Designing a minibinder against TsaE

A lone histidine, in a loop between a strand and a helix, marks the binding site on the tRNA threonylcarbamoyladenosine biosynthesis protein TsaE from Chloroflexota. All structures here are computed, so every effect on binding is a prediction, not a measurement.

Target: MTILNADAVEVISHSPEQTERFGVRMGQLLRSGDLLCLSGELGAGKTVFAAGVARGWGALENATSPTYILAHEYHRADGAQLHHLDCYRLRGPQDAESVGLTERYEAGVALMIEWPENVRPWLPEDGVWAALRPIDEDKRSLRLHAGGVRGAQLLADYRELMRA

Starting binder, 80 residues: MVEFTELTEDERFKFIKLILKYYPDGLFVIDYSNKGDKDLEPEPVTIDDDYYYVVPVANMDEFLEIIGLDYEEIVKEVLQ

Co-folded model of the target and the binder:
């Protein structure tokens, strides 16, 4: 049982705007080399949360509309990069290779992955895992848990930032 | 009495939905750290200018008392 055996935080969002703001707070803490994985069904709010993350991280680019683009590469004024991958349509190792997942990870960018289950064998354990579940039309449960030393620190910092 | 921490992940999600059915404006965060510590209490905090309760997972029954719900009744409904 992941929750019973590891630290987690479960946040109730009452609107898409709140979901985005919770993303902003995560983005403020994300560093080069960090992994943030977003899971949940279609319409659960992953893209809304991800847009908040990019904004809070300080992305110079605006979030683009959902499209056929599998990877968005955001840049910050200090030269850091955040790569947002939507793995919804990826089905195996050949597809993960074609989007350069290993190369991005080895480059040390911050990495934000929607549908991480489709590329799980290519992802490290170290990171933060956010699961979104719809409660109703507007409300979401956002449950975050961590793997590894850096993931645990990131989640601990997130708990403290939310109390500020 | 069945403790909140003894529920499955899906049962806890159902529990949360029932809280929001009876307390629809409820602003809260469940903190799963320190899950054996009954000395931690739910506390109000400010998140983005809203007042939330941060609820230690071991003390969900205390949180329900604060908001006027009966823990045993909610658990029974979850387990039906």
């Amino acid at each position: 049982m992941t929750i019973l055996n590891a630290d987690a935080v479960e946040v109730i969002s009452h609107s898409p705007e709140q979901t985005e703001r919770f993303g902003v707070r995560m983005g403020q803490l994300l560093r080069s080399g960090d992994l943030l994985c977003l899971s949940g069904e279609l319409g659960a709010g992953k893209t809304v949360f991800a847009a908040g993350v990019a904004r809070g991280w300080g992305a110079l680019e605006n979030a683009t509309s959902p499209t056929y683009i599998l990877a968005h590469e955001y840049h910050r004024a200090d030269g850091a990069q955040l790569h947002h991958l939507d793995c919804y349509r990826l089905r195996g190792p050949q597809d993960a290779e074609s989007v350069g997942l290993t190369e991005r990870y080895e480059a040390g960018v911050a990495l934000m992955i929607e549908w991480p289950e489709n590329v799980r064998p290519w992802l490290p354990e170290d990171g933060v895992w956010a699961a979104l579940r719809p409660i109703d039309e507007d409300k979401r449960s956002l449950r975050l848990h961590a793997g590894g030393v850096r993931g645990a620190q990131l989640l601990a910092d997130y708990r403290e930032l939310m109390r500020a | 009495m069945v403790e909140f921490t003894e529920l499955t992940e899906d049962e806890r999600f159902k529990f949360i939905k029932l809280i929001l059915k009876y307390y629809p404006d409820g602003l809260f965060v469940i903190d799963y750290s320190n899950k054996g510590d009954k000395d931690l209490e739910p506390e109000p905090v400010t998140i983005d200018d809203d007042y939330y309760y941060v609820v230690p997972v071991a003390n969900m029954d205390e949180f329900l008392e604060i908001i006027g719900l009966d823990y045993e009744e909610i658990v029974k409904e979850v387990l039906q």

Each candidate is made from, and compared with, the working design, meaning the best so far. Residues belong to the binder unless marked as the target's.

Candidate 1. Problem: Is the interaction likely to be reinforced by Glu9Lys? Solution: No, likely left as is. This helix position gives up its salt bridge to target Arg143 and only grazes target Arg133, while Asp50 loses its hydrogen bond to target Gln18. Both links seem dispensable. The working design stays.

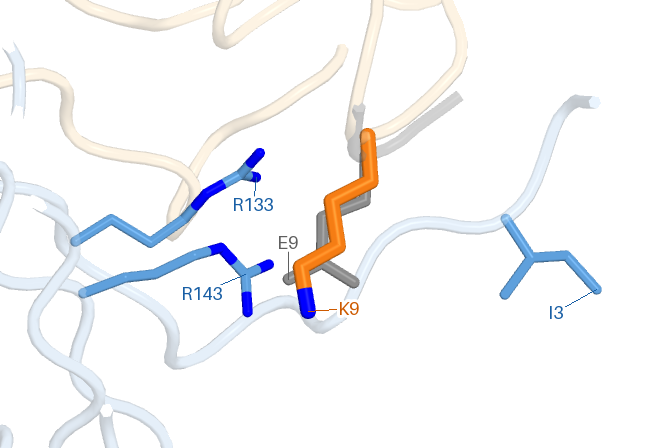
Glu9Lys near target Arg133 and Arg143, with the old side chain gray, the new one orange and target residues blue. Throughout, dashed lines are the polar contacts of just the one model drawn; the text counts only contacts that most of the models share.

Candidate 2. Problem: If we make Phe13Leu/Ile30Val, do we lose predicted affinity? Solution: Yes, it falls. Phe13 lies against target Arg133, Ile135 and Ser141, whereas leucine reaches only the arginine. Val30 keeps the backbone bond to target Glu10, but Leu20 leaves target Ile12. Smaller side chains probably cover less surface, though neither swap is tested alone. Both are dropped.

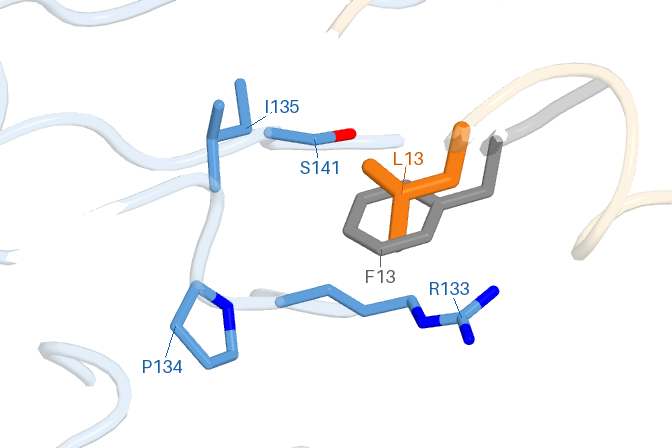
Phe13Leu with target Arg133, Ile135 and Ser141.

Candidate 3. Problem: Does Gly26Val/Val29Ile render the binder less effective in the model? Solution: No, more effective. Loop position 26 keeps its backbone bond to target His14, and Pro24 gains one. On the first strand, Ile29 retains contact with target Val11 and adds target Met162. The extra nonpolar packing may explain the gain, but credit belongs to the pair, which enters the working design.

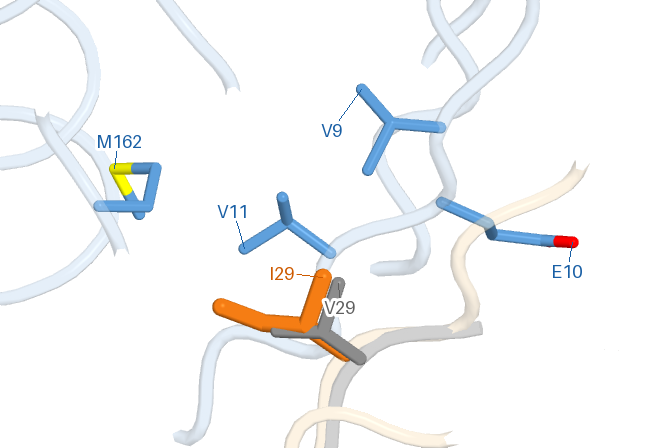
Val29Ile with target Val11 and Met162.

Candidate 4. Problem: Is Lys17Ile an upgrade? Solution: No, more of a predicted sidegrade. Lysine rests on target Ile135 from the first helix, while the shorter isoleucine hardly reaches it. Glu9 regains a salt bridge to target Arg143 that is absent in the working design. Lys17 stays.

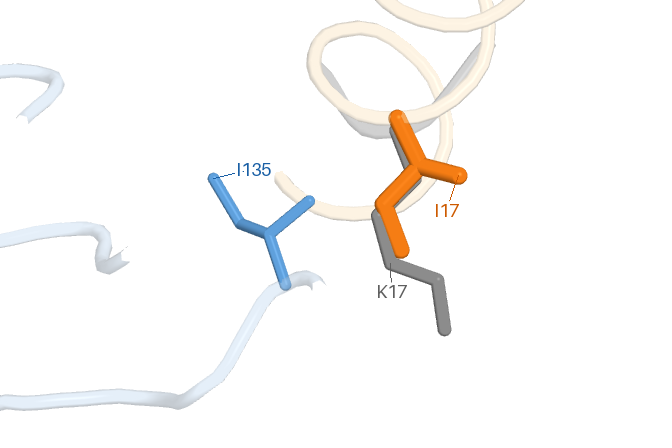
Lys17Ile beside target Ile135.

Candidate 5. Problem: What does Glu9Tyr/Ile30Phe do to predicted affinity? Solution: Lowers it. Tyr9 leans on target Arg133 and Arg143, which glutamate only brushes, and Phe30 keeps the backbone bond to target Glu10. Tyr52 gains a hydrogen bond to the backbone of target Ile12, while Lys17 leaves target Ile135. These contacts do not explain the decline. Neither swap is kept.

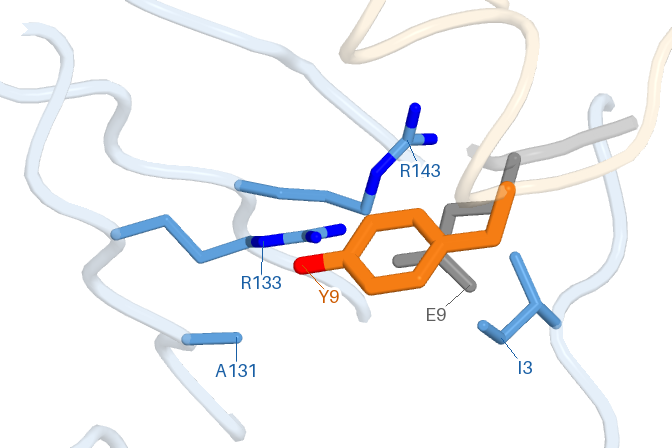
Glu9Tyr with target Arg133 and Arg143.

Candidate 6. Problem: Does Leu20Phe/Glu43Gln sacrifice modeled binding strength? Solution: Yes, a great deal. Leu20 touches target Ile135, and phenylalanine adds target Ile12, His14 and Lys139. Pro24 switches its backbone bond from target His14 to target Lys139, and neutral Gln43, on the second strand, loses the salt bridge to target Arg163. Lost charge pairing, crowding by the ring, or both could be responsible. The pair is dropped.

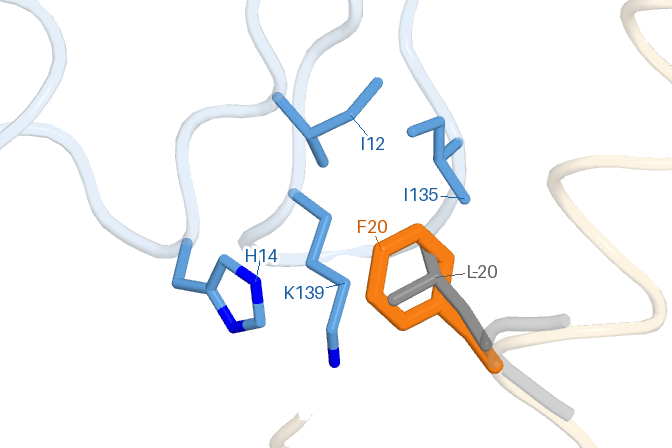
Leu20Phe among target Ile12, His14, Ile135 and Lys139.

Candidate 7. Problem: Is the interaction likely to be reinforced by Phe28Leu/Ile30His? Solution: No, likely undermined severely. Both strand positions keep their backbone bonds, Leu28 still touches target Ile12, and His30 adds a hydrogen bond to target Glu10. However, Tyr32 loses its own bond to that glutamate, and Lys17 leaves target Ile135. Histidine may compete with Tyr32, and leucine may fill less space than the ring. The working design stays.

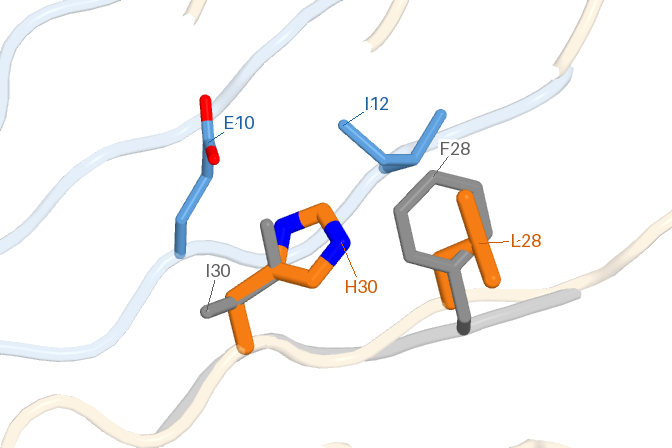
Phe28Leu/Ile30His opposite target Glu10 and Ile12.

Candidate 8. Problem: If we make Leu20Arg, do we lose predicted affinity? Solution: Yes, it falls. Arginine still touches target Ile135 but brings positive charge against target Lys139. Pro24 and Val26 lose their backbone bonds to target His14, and Lys17 loses its packing. Repulsion and a disturbed loop probably outweigh new links from Glu9 to target Arg143 and from Asp50 to target His14. Leu20 stays.

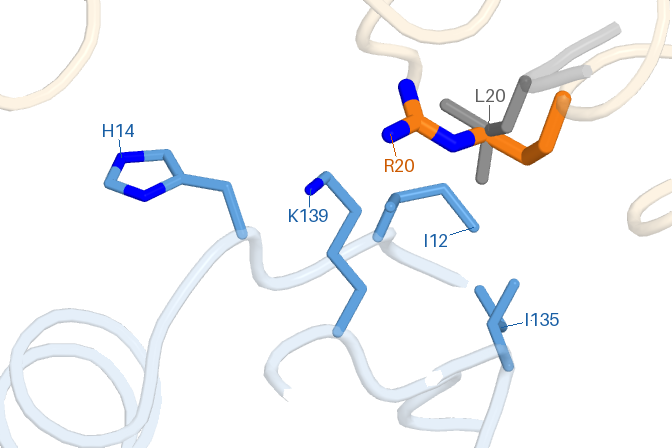
Leu20Arg with target His14, Ile135 and Lys139.

Candidate 9. Problem: Does Tyr52Trp render the binder less effective in the model? Solution: No, more effective. On the third strand, tyrosine hydrogen-bonds to target Gln18 and touches target Phe22. Tryptophan instead packs across target Val11, Gln18 and Phe22. Its broader ring seems to repay both the lost bond and the lost contact between Asp48 and target Arg21. Trp52 joins the working design.

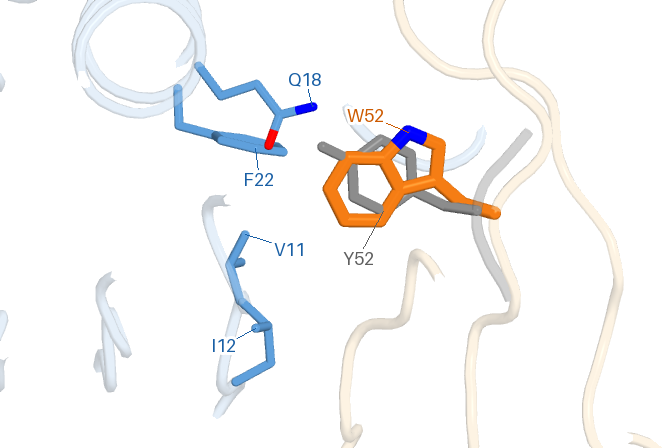
Tyr52Trp with target Val11, Gln18 and Phe22.

Candidate 10. Problem: Is Val26Leu/Asp48Glu an upgrade? Solution: No, a predicted downgrade. Leu26 keeps the backbone bond to target His14, and Pro24 gains one to target Lys139. In another loop, Asp48 pairs with target Arg25, and the longer glutamate also reaches target Arg21. Yet Leu20 leaves target Ile12 and Ile47 leaves target Phe22, so lost nonpolar packing may outweigh the added polar links. Both swaps are dropped.

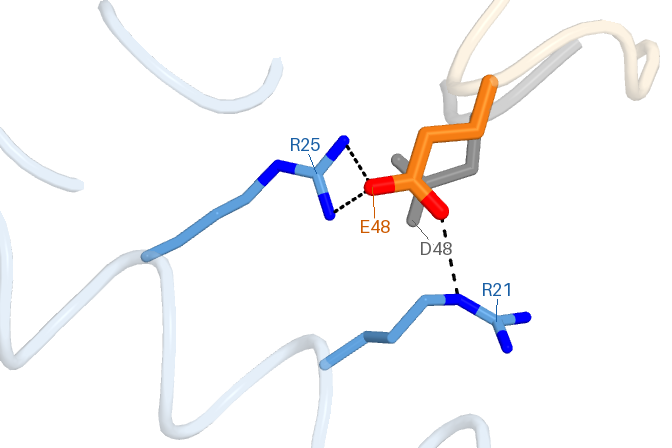
Asp48Glu with target Arg21 and Arg25.

Candidate 11. Problem: What does Asp48Leu/Trp52Glu do to predicted affinity? Solution: Lowers it sharply. Leu48 lies against target Arg21 and Arg25 but cannot form a salt bridge. Glu52 trades all the ring's packing for a hydrogen bond to target Gln18. Phe28 also loses its backbone bond to target Ile12, and Ile47 leaves target Phe22. Each new side chain appears mismatched, nonpolar beside charges and charged beside a nonpolar patch. Neither is kept.

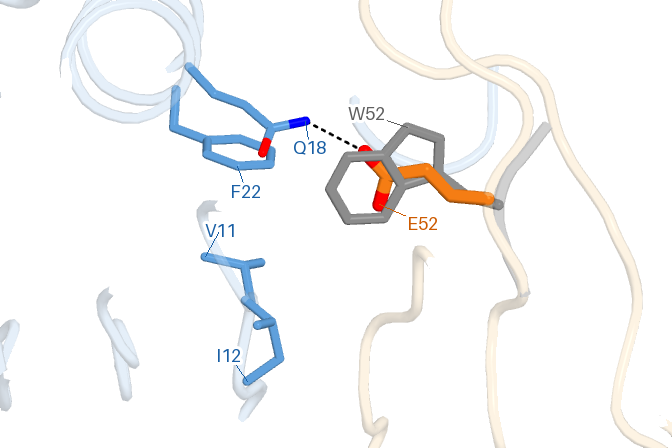
Trp52Glu with target Val11, Gln18 and Phe22.

Candidate 12. Problem: Does Ser33Gln sacrifice modeled binding strength? Solution: No, it is preserved. This loop serine skims target Asp7, Ala8 and Arg159, while glutamine settles against the arginine, apparently to little benefit. Ser33 stays.

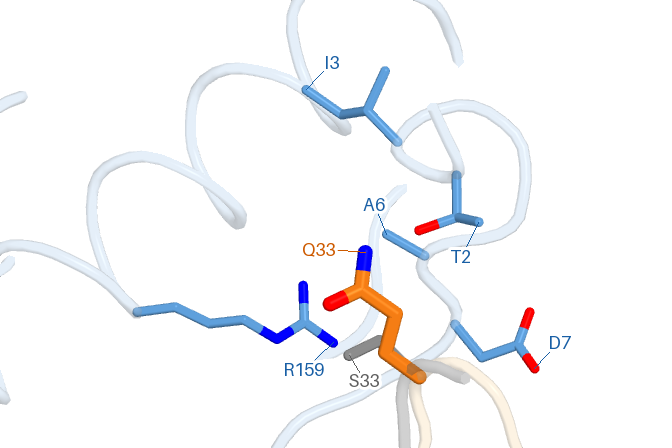
Ser33Gln near target Asp7 and Arg159.

Candidate 13. Problem: Is the interaction likely to be reinforced by Ile47Asp/Trp52Phe? Solution: No, likely undermined severely. From the second strand, Ile47 covers target Phe22 and Met162, whereas aspartate finds no lasting partner. Phe52 retains only target Phe22. Leu20 also leaves target Ile12, and Asp48 loses its bridge to target Arg25. Together the swaps probably uncover the nonpolar patch, and both are dropped.

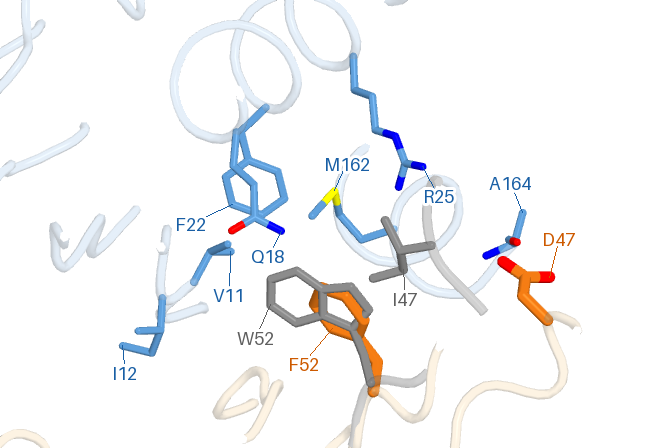
Ile47Asp/Trp52Phe with target Val11, Gln18, Phe22 and Met162.

Candidate 14. Problem: If we make Arg12Lys/Ile30Gln, do we lose predicted affinity? Solution: Yes, it falls. On the first helix, Arg12 sits near the like charge of target Arg143, while lysine makes no stable contact. Gln30 keeps the backbone bond to target Glu10, but Tyr32 loses its bond there, Phe28 its backbone bond to target Ile12, and Ile47 its hold on target Phe22. Looser strand pairing may outweigh any relief from repulsion. The working design stays.

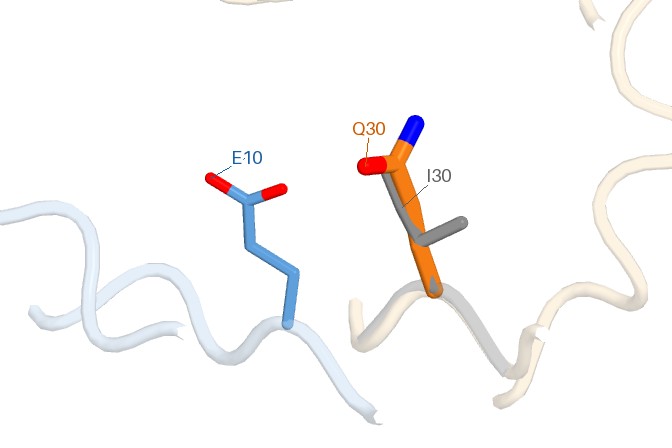
Ile30Gln opposite target Glu10.

Candidate 15. Problem: Does Lys35Pro/Val54Ile render the binder less effective in the model? Solution: No, more effective. Lys35 only grazes target Asn5 and Ala6, whereas proline rests on target Leu4. On the third strand, Ile54 touches target Arg163 as valine does, and Trp52 gains contact with target Ile12. A stiffer loop or fuller packing could each contribute. Both swaps are kept.

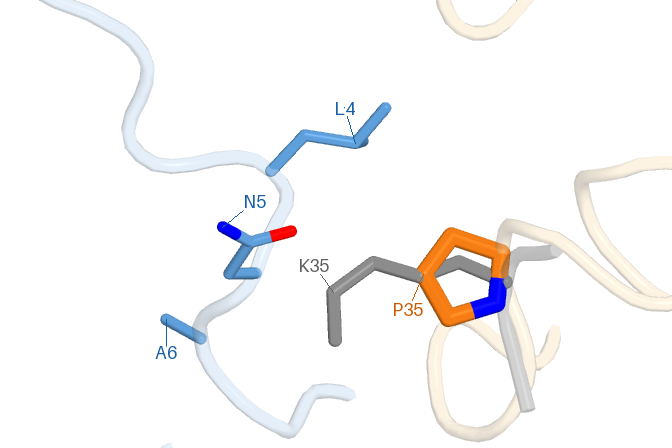
Lys35Pro with target Leu4, Asn5 and Ala6.

Candidate 15 is the best overall, carrying Gly26Val/Val29Ile/Lys35Pro/Tyr52Trp/Val54Ile. It is predicted to bind far better than the start, and its interface is modeled with confidence.

Final binder: MVEFTELTEDERFKFIKLILKYYPDVLFIIDYSNPGDKDLEPEPVTIDDDYWYIVPVANMDEFLEIIGLDYEEIVKEVLQ

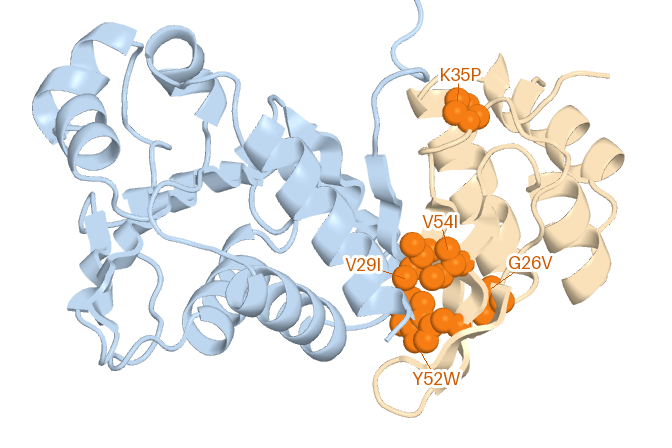
The final complex, with the target pale blue, the binder pale orange and side chains that differ from the start as orange spheres.

The predictions favor a binder whose backbone at Phe28, Ile30 and Tyr32 pairs with target Ile12, Glu10 and Ala8, with the preceding loop bonding to target His14. Around that pairing they favor nonpolar packing. The clearest case is tryptophan at 52, over target Phe22. Paired swaps also support phenylalanine at 13, isoleucine at 29, 47 and 54, and proline at 35. Acidic residues at 10, 31, 43 and 48 meet the target's arginines, while positions 9, 17 and 33 show some tolerance.

The predictions argue against positive charge at 20, where leucine fares best. On the evidence of pairs only, they also disfavor a ring at 20, acids at 47 or 52, removing the charge at 43 or 48, and replacing Ile30. Extra contacts do not reliably help when they displace existing packing or backbone bonds.